# Design review: a nanobody against the autoproteolytic subunit of DNA polymerase V

A phenylalanine on a beta strand, neighboured by a methionine and a tryptophan, marks this site on the autoproteolytic subunit of bacterial translesion DNA polymerase V. The binder was a 114-residue nanobody. All structures and binding effects here were computed, and none was measured.

Target: MIPYEIEDNLSTENWMVGDVKAGFPSPAEDIHEKLDLIKLLVRNPASTFFFRIDGVSMVDAAMDEGDIIIVDRSIEPYNGCLAVCFIDGGYTVKRVEIHGKELHLLPANESNRSYKPIIVTPDNQFMVWGLVTYVIKKV

Starting nanobody: DVQLQESGGGLVQAGGSLRLSCAASGSSIRYFTVGWWRQAPGKEREFVARIFLSWFTQLADSVKGRFTISIDSAENTLALQMNRLKPEDTAVYYCFAFNGRKYWGQGTQVTVSS

Residues are numbered sequentially along each chain, not by an antibody scheme. Every change was made in the nanobody, on the running best.

## R30G and R50W

The complex with the R30G/R50W variant was predicted to bind less tightly than the starting design. R30 in CDR1 had hydrogen-bonded to the backbone of target R73 and S74, and R50 in CDR2 to that of target T121 and N124. Neither glycine nor tryptophan offers arginine's flexible reach, but the variant had no reliable pose in which to check the consequences.

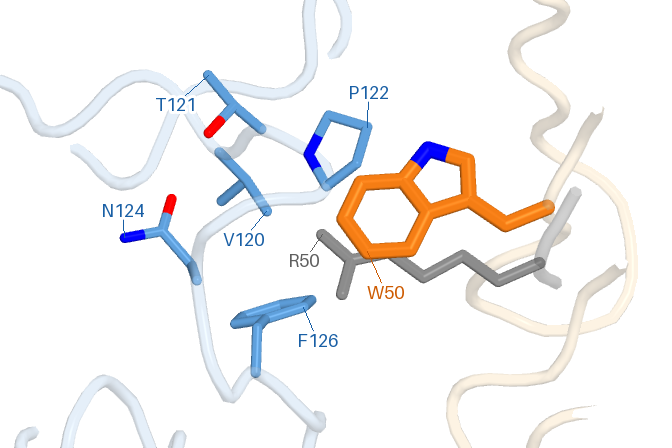
R50W beside target T121, P122 and N124, with the old side chain gray, the new one orange and target residues blue. These views use one predicted model apiece and draw its polar contacts as dashes; the description keeps to bonds found in a majority of the models.

## N99D and G100P

N99D/G100P against the running best: stronger, by prediction. In CDR3, G100 had only grazed target F86, whereas proline packed against it, plausibly adding nonpolar surface while stiffening the loop. Position 99 brushed target M127 before and after, and the nanobody's K102 lost its packing against target Q125. Both changes were carried forward, their contributions unseparated.

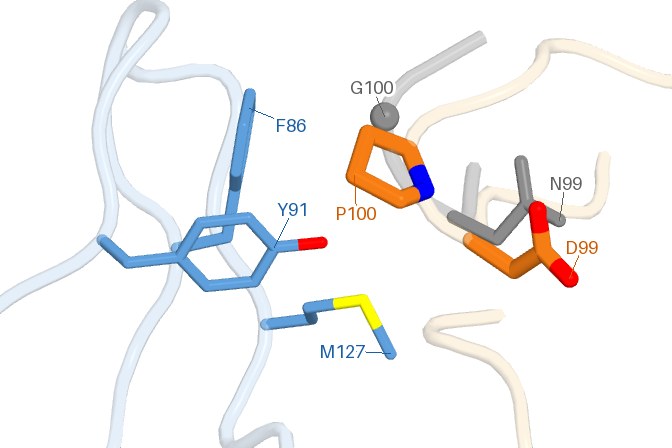
G100P and N99D near target F86, Y91 and M127.

## R30D and Y31L

Predicted affinity after R30D and Y31L turned out lower. In CDR1, leucine kept Y31's backbone hydrogen bond to target R73 but lost the ring's packing against it. R30 had by now only skimmed target S74, and aspartate made no lasting contact. Either the lost packing or the reversed charge could have been responsible.

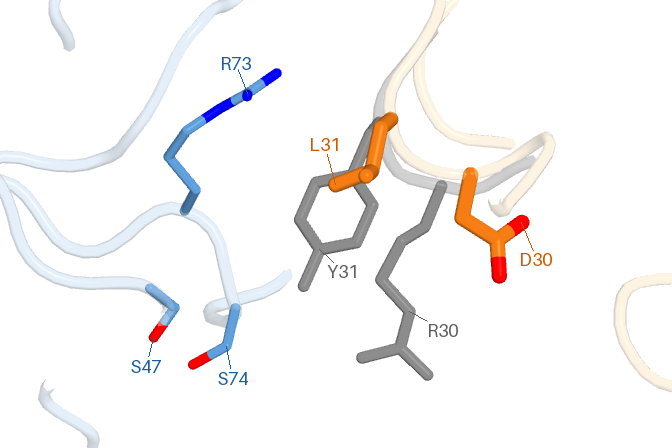
Y31L and R30D near target S47, R73 and S74.

## F56G and K102G

The F56G/K102G variant was modelled as binding less tightly than the running best. F56 in CDR2 had lain against target I98, K101, E102 and L103, while K102 in CDR3 had just reached target Q125. Neither glycine held a contact. Losing the broad aromatic surface was the likelier cost, although the nanobody's W55 gained packing on target V128.

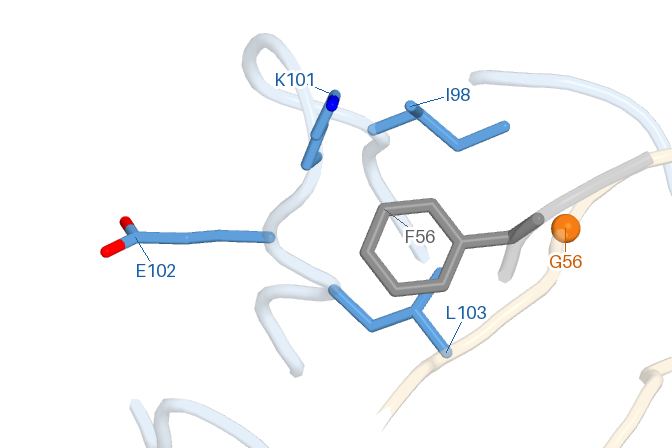
F56G beside target I98, K101, E102 and L103.

## T33N and R50L

T33N/R50L compared with the running best: far weaker in the prediction. Asparagine in CDR1 preserved T33's hydrogen bond to the backbone of target F126 and added packing on M127. Leucine gave up R50's bonds to target T121 and N124 and its packing on P122. That loss may have outweighed gains elsewhere, including a bond from the nanobody's W55 to the backbone of target P77.

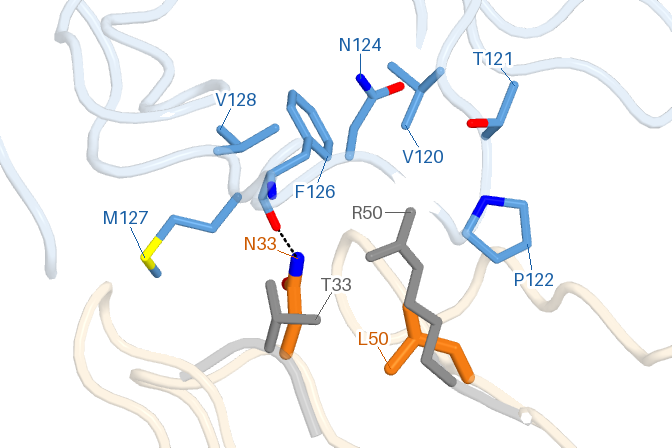
T33N and R50L near target T121, P122, N124, F126 and M127.

## F32Y, F98W and D99I

Computed affinity following F32Y, F98W and D99I came out far lower. F98 in CDR3 had nestled against target F86, Q125, F126 and M127, while F32 and D99 had only glanced off M127. Tryptophan may have been too bulky there, but the variant could not be placed with confidence.

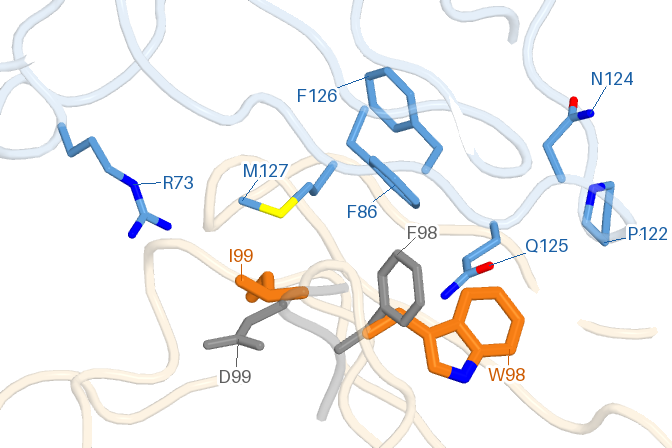
F98W and D99I near target R73, F86, Q125, F126 and M127.

## R50K, F56E and D99F

The complex with R50K, F56E and D99F was predicted to be far less tight than the running best. Lysine kept R50's charge but had fewer hydrogen-bond donors, glutamate put a charge where F56 had covered target I98 and L103, and phenylalanine added bulk near target M127. No dependable pose emerged to distinguish these possible costs.

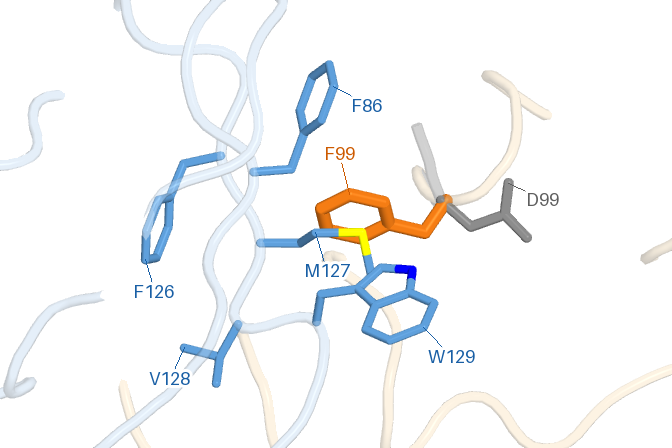
D99F near target F86, M127 and W129, with the variant laid onto the earlier design's pose.

## F52K, S54R and F98S

F52K/S54R/F98S versus the running best: far weaker, as modelled. F52 in CDR2 and F98 in CDR3 had both packed on target F126, and S54 had hydrogen-bonded to target E76. Replacing both rings with polar side chains probably removed important nonpolar packing, though the variant's placement was uncertain.

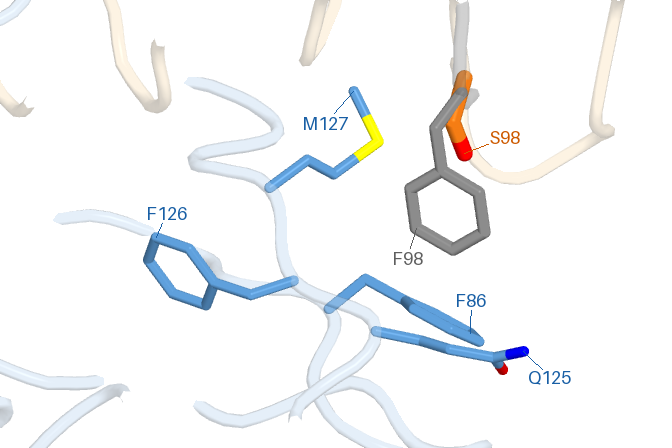
F98S near target F86, Q125, F126 and M127, with the variant laid onto the earlier design's pose.

## Y31S and F56G

Expected affinity after Y31S and F56G was far lower, and the pose was unresolved. The changes removed Y31's ring from target R73 and F56's from the target patch around I98 and L103. This second setback with F56G was consistent with a need for bulk there, without isolating it.

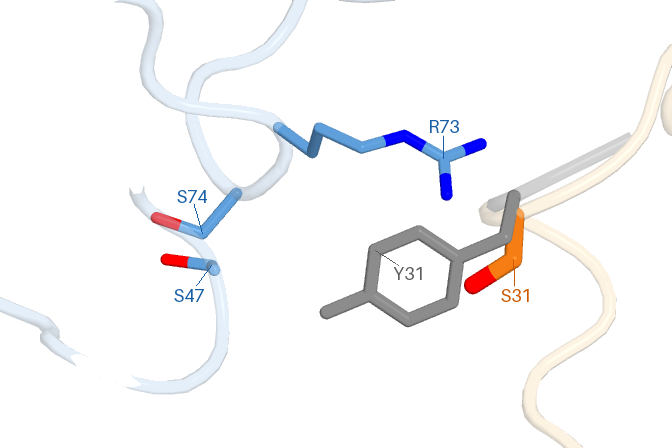
Y31S near target S47, R73 and S74.

## R50I, W55Y and F98W

The R50I/W55Y/F98W variant was predicted to bind far less tightly than the running best. Isoleucine could not supply R50's hydrogen bonds, tyrosine shrank the ring that had rested on target P77, V96, I98 and L103, and tryptophan again enlarged position 98 beside target F126. Without a trustworthy pose, the cause stayed open.

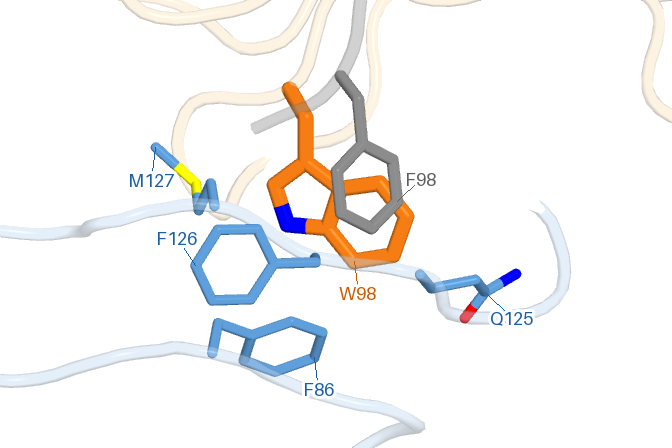
F98W beside target F86, Q125, F126 and M127.

## Y31L and F52L

Y31L/F52L against the running best: predicted stronger. F52 had packed on target F126 alone, whereas leucine also reached L103, suggesting that a branched side chain fitted this nonpolar patch well. L31 kept only light contact with target R73 and M127. In CDR2, L53 gained packing on target L103, and W55 gained contacts with target E76 and P77. Both changes were kept. Y31L had also appeared in a weaker variant, so its own effect remained unclear.

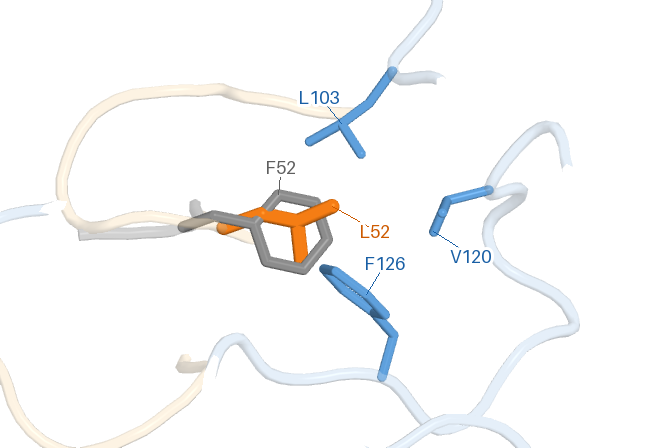
F52L beside target L103, V120 and F126.

## R50S and Q58I

Modelled affinity following R50S and Q58I proved far lower. In CDR2, serine lost R50's contacts with target T121, P122 and N124. Isoleucine packed on P122 but gave up Q58's hydrogen bond to the backbone of target V120. Stripping both polar links from this loop probably cost more than the packing returned.

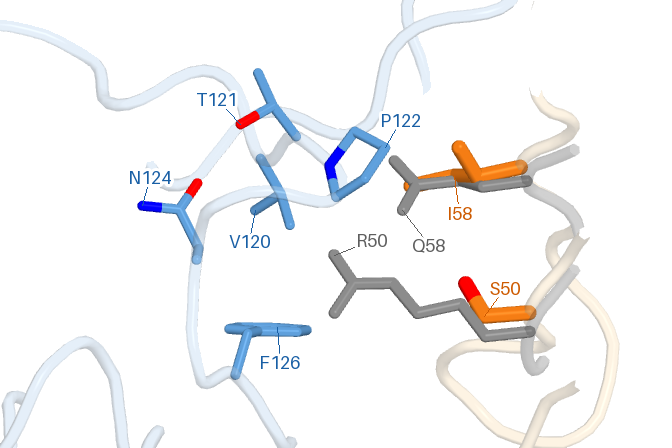
R50S and Q58I near target V120, T121, P122 and N124.

## F32M, R50Q and W55D

The complex with F32M, R50Q and W55D was predicted to be tighter than the running best, and all three changes were carried forward. M32 brushed target M127, where F32 had held no contact. Q50 only grazed target T121 and P122, so R50's hydrogen bonds were not indispensable. D55 scarcely reached target I98, surrendering W55's contacts with E76, P77 and Y78.

These local contacts did not explain the gain. A shift in seating may have helped: the nanobody's R30 and L31 now packed on target E76, and L31 also on S74, although contacts from L53 to target V128 and from D99 to target M127 disappeared.

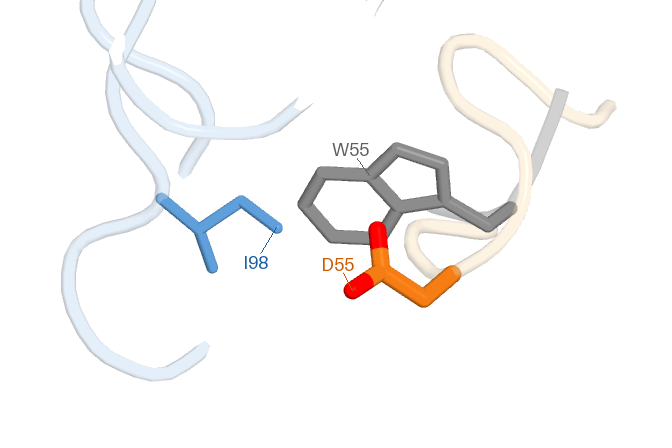
W55D near target I98, with the old binder laid onto the new pose.

## L52A and L53K

L52A/L53K relative to the running best: far weaker, by computation. L52 had packed on target L103, V120 and F126, and L53 on target P77, V96, I98 and L103. Shortening one CDR2 leucine and charging the other probably spoiled this hydrophobic cluster, though no convincing pose was found.

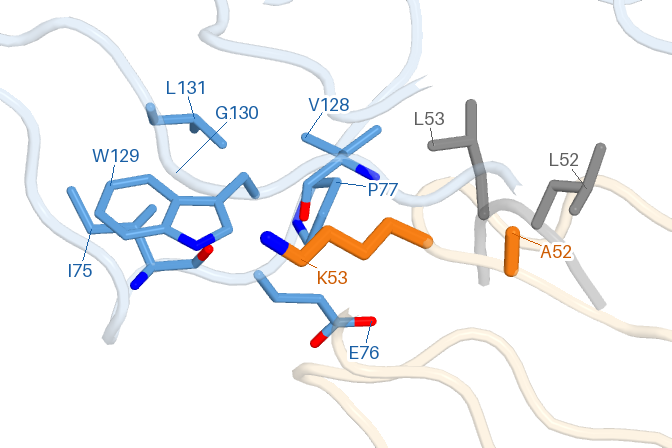
L53K and L52A near target E76, P77, V128 and W129, with the variant laid onto the earlier design's pose.

## L31V and L53R

Predicted affinity after L31V and L53R turned out far lower. Arginine hydrogen-bonded to the backbone of target R73, I75, V128 and W129, but abandoned L53's packing on V96, I98 and L103. Valine traded L31's packing on target S74 and E76 for a backbone bond to R73. The nanobody's L52 also lost target L103 and V120, and its R30 lost E76. The new hydrogen bonds apparently could not repay the lost packing.

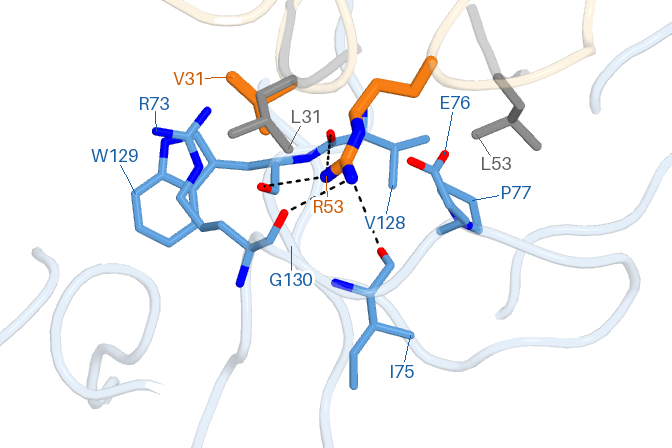
L53R and L31V near target R73, I75, P77, V128 and W129, with the old binder laid onto the new pose.

## The resulting design

The overall best carried Y31L, F32M, R50Q, F52L, W55D, N99D and G100P. It was predicted to bind far more tightly than the starting nanobody, with a confidently modelled interface.

Final nanobody: DVQLQESGGGLVQAGGSLRLSCAASGSSIRLMTVGWWRQAPGKEREFVAQILLSDFTQLADSVKGRFTISIDSAENTLALQMNRLKPEDTAVYYCFAFDPRKYWGQGTQVTVSS

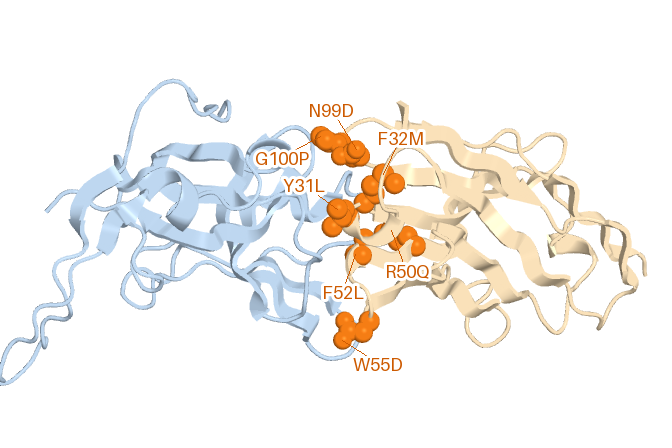
The whole final complex, with the target pale blue, the binder pale orange and side chains that differ from the start as orange spheres.

## What this target wants

The predictions favored a nonpolar core. Nanobody L52 and L53 covered target P77, V96, I98, L103, V120 and F126, with F56 alongside on I98 and K101 to L103. In CDR3, F98 met target F86 and Q125 to M127, and P100 met F86, M127 and W129.

Polar contacts ringed that core. Nanobody T33 and Q58 hydrogen-bonded to the backbone of target F126 and V120. R30 formed a salt bridge with target E76, which S54 and L31 also engaged, and D99 formed another with target R73.

The predictions argued against shrinking or charging positions 52, 53 and 56, replacing F98 with tryptophan or serine, or putting nonpolar or very short side chains at position 50, where arginine and glutamine both served. Because every variant combined changes, these preferences remain inferences about individual positions.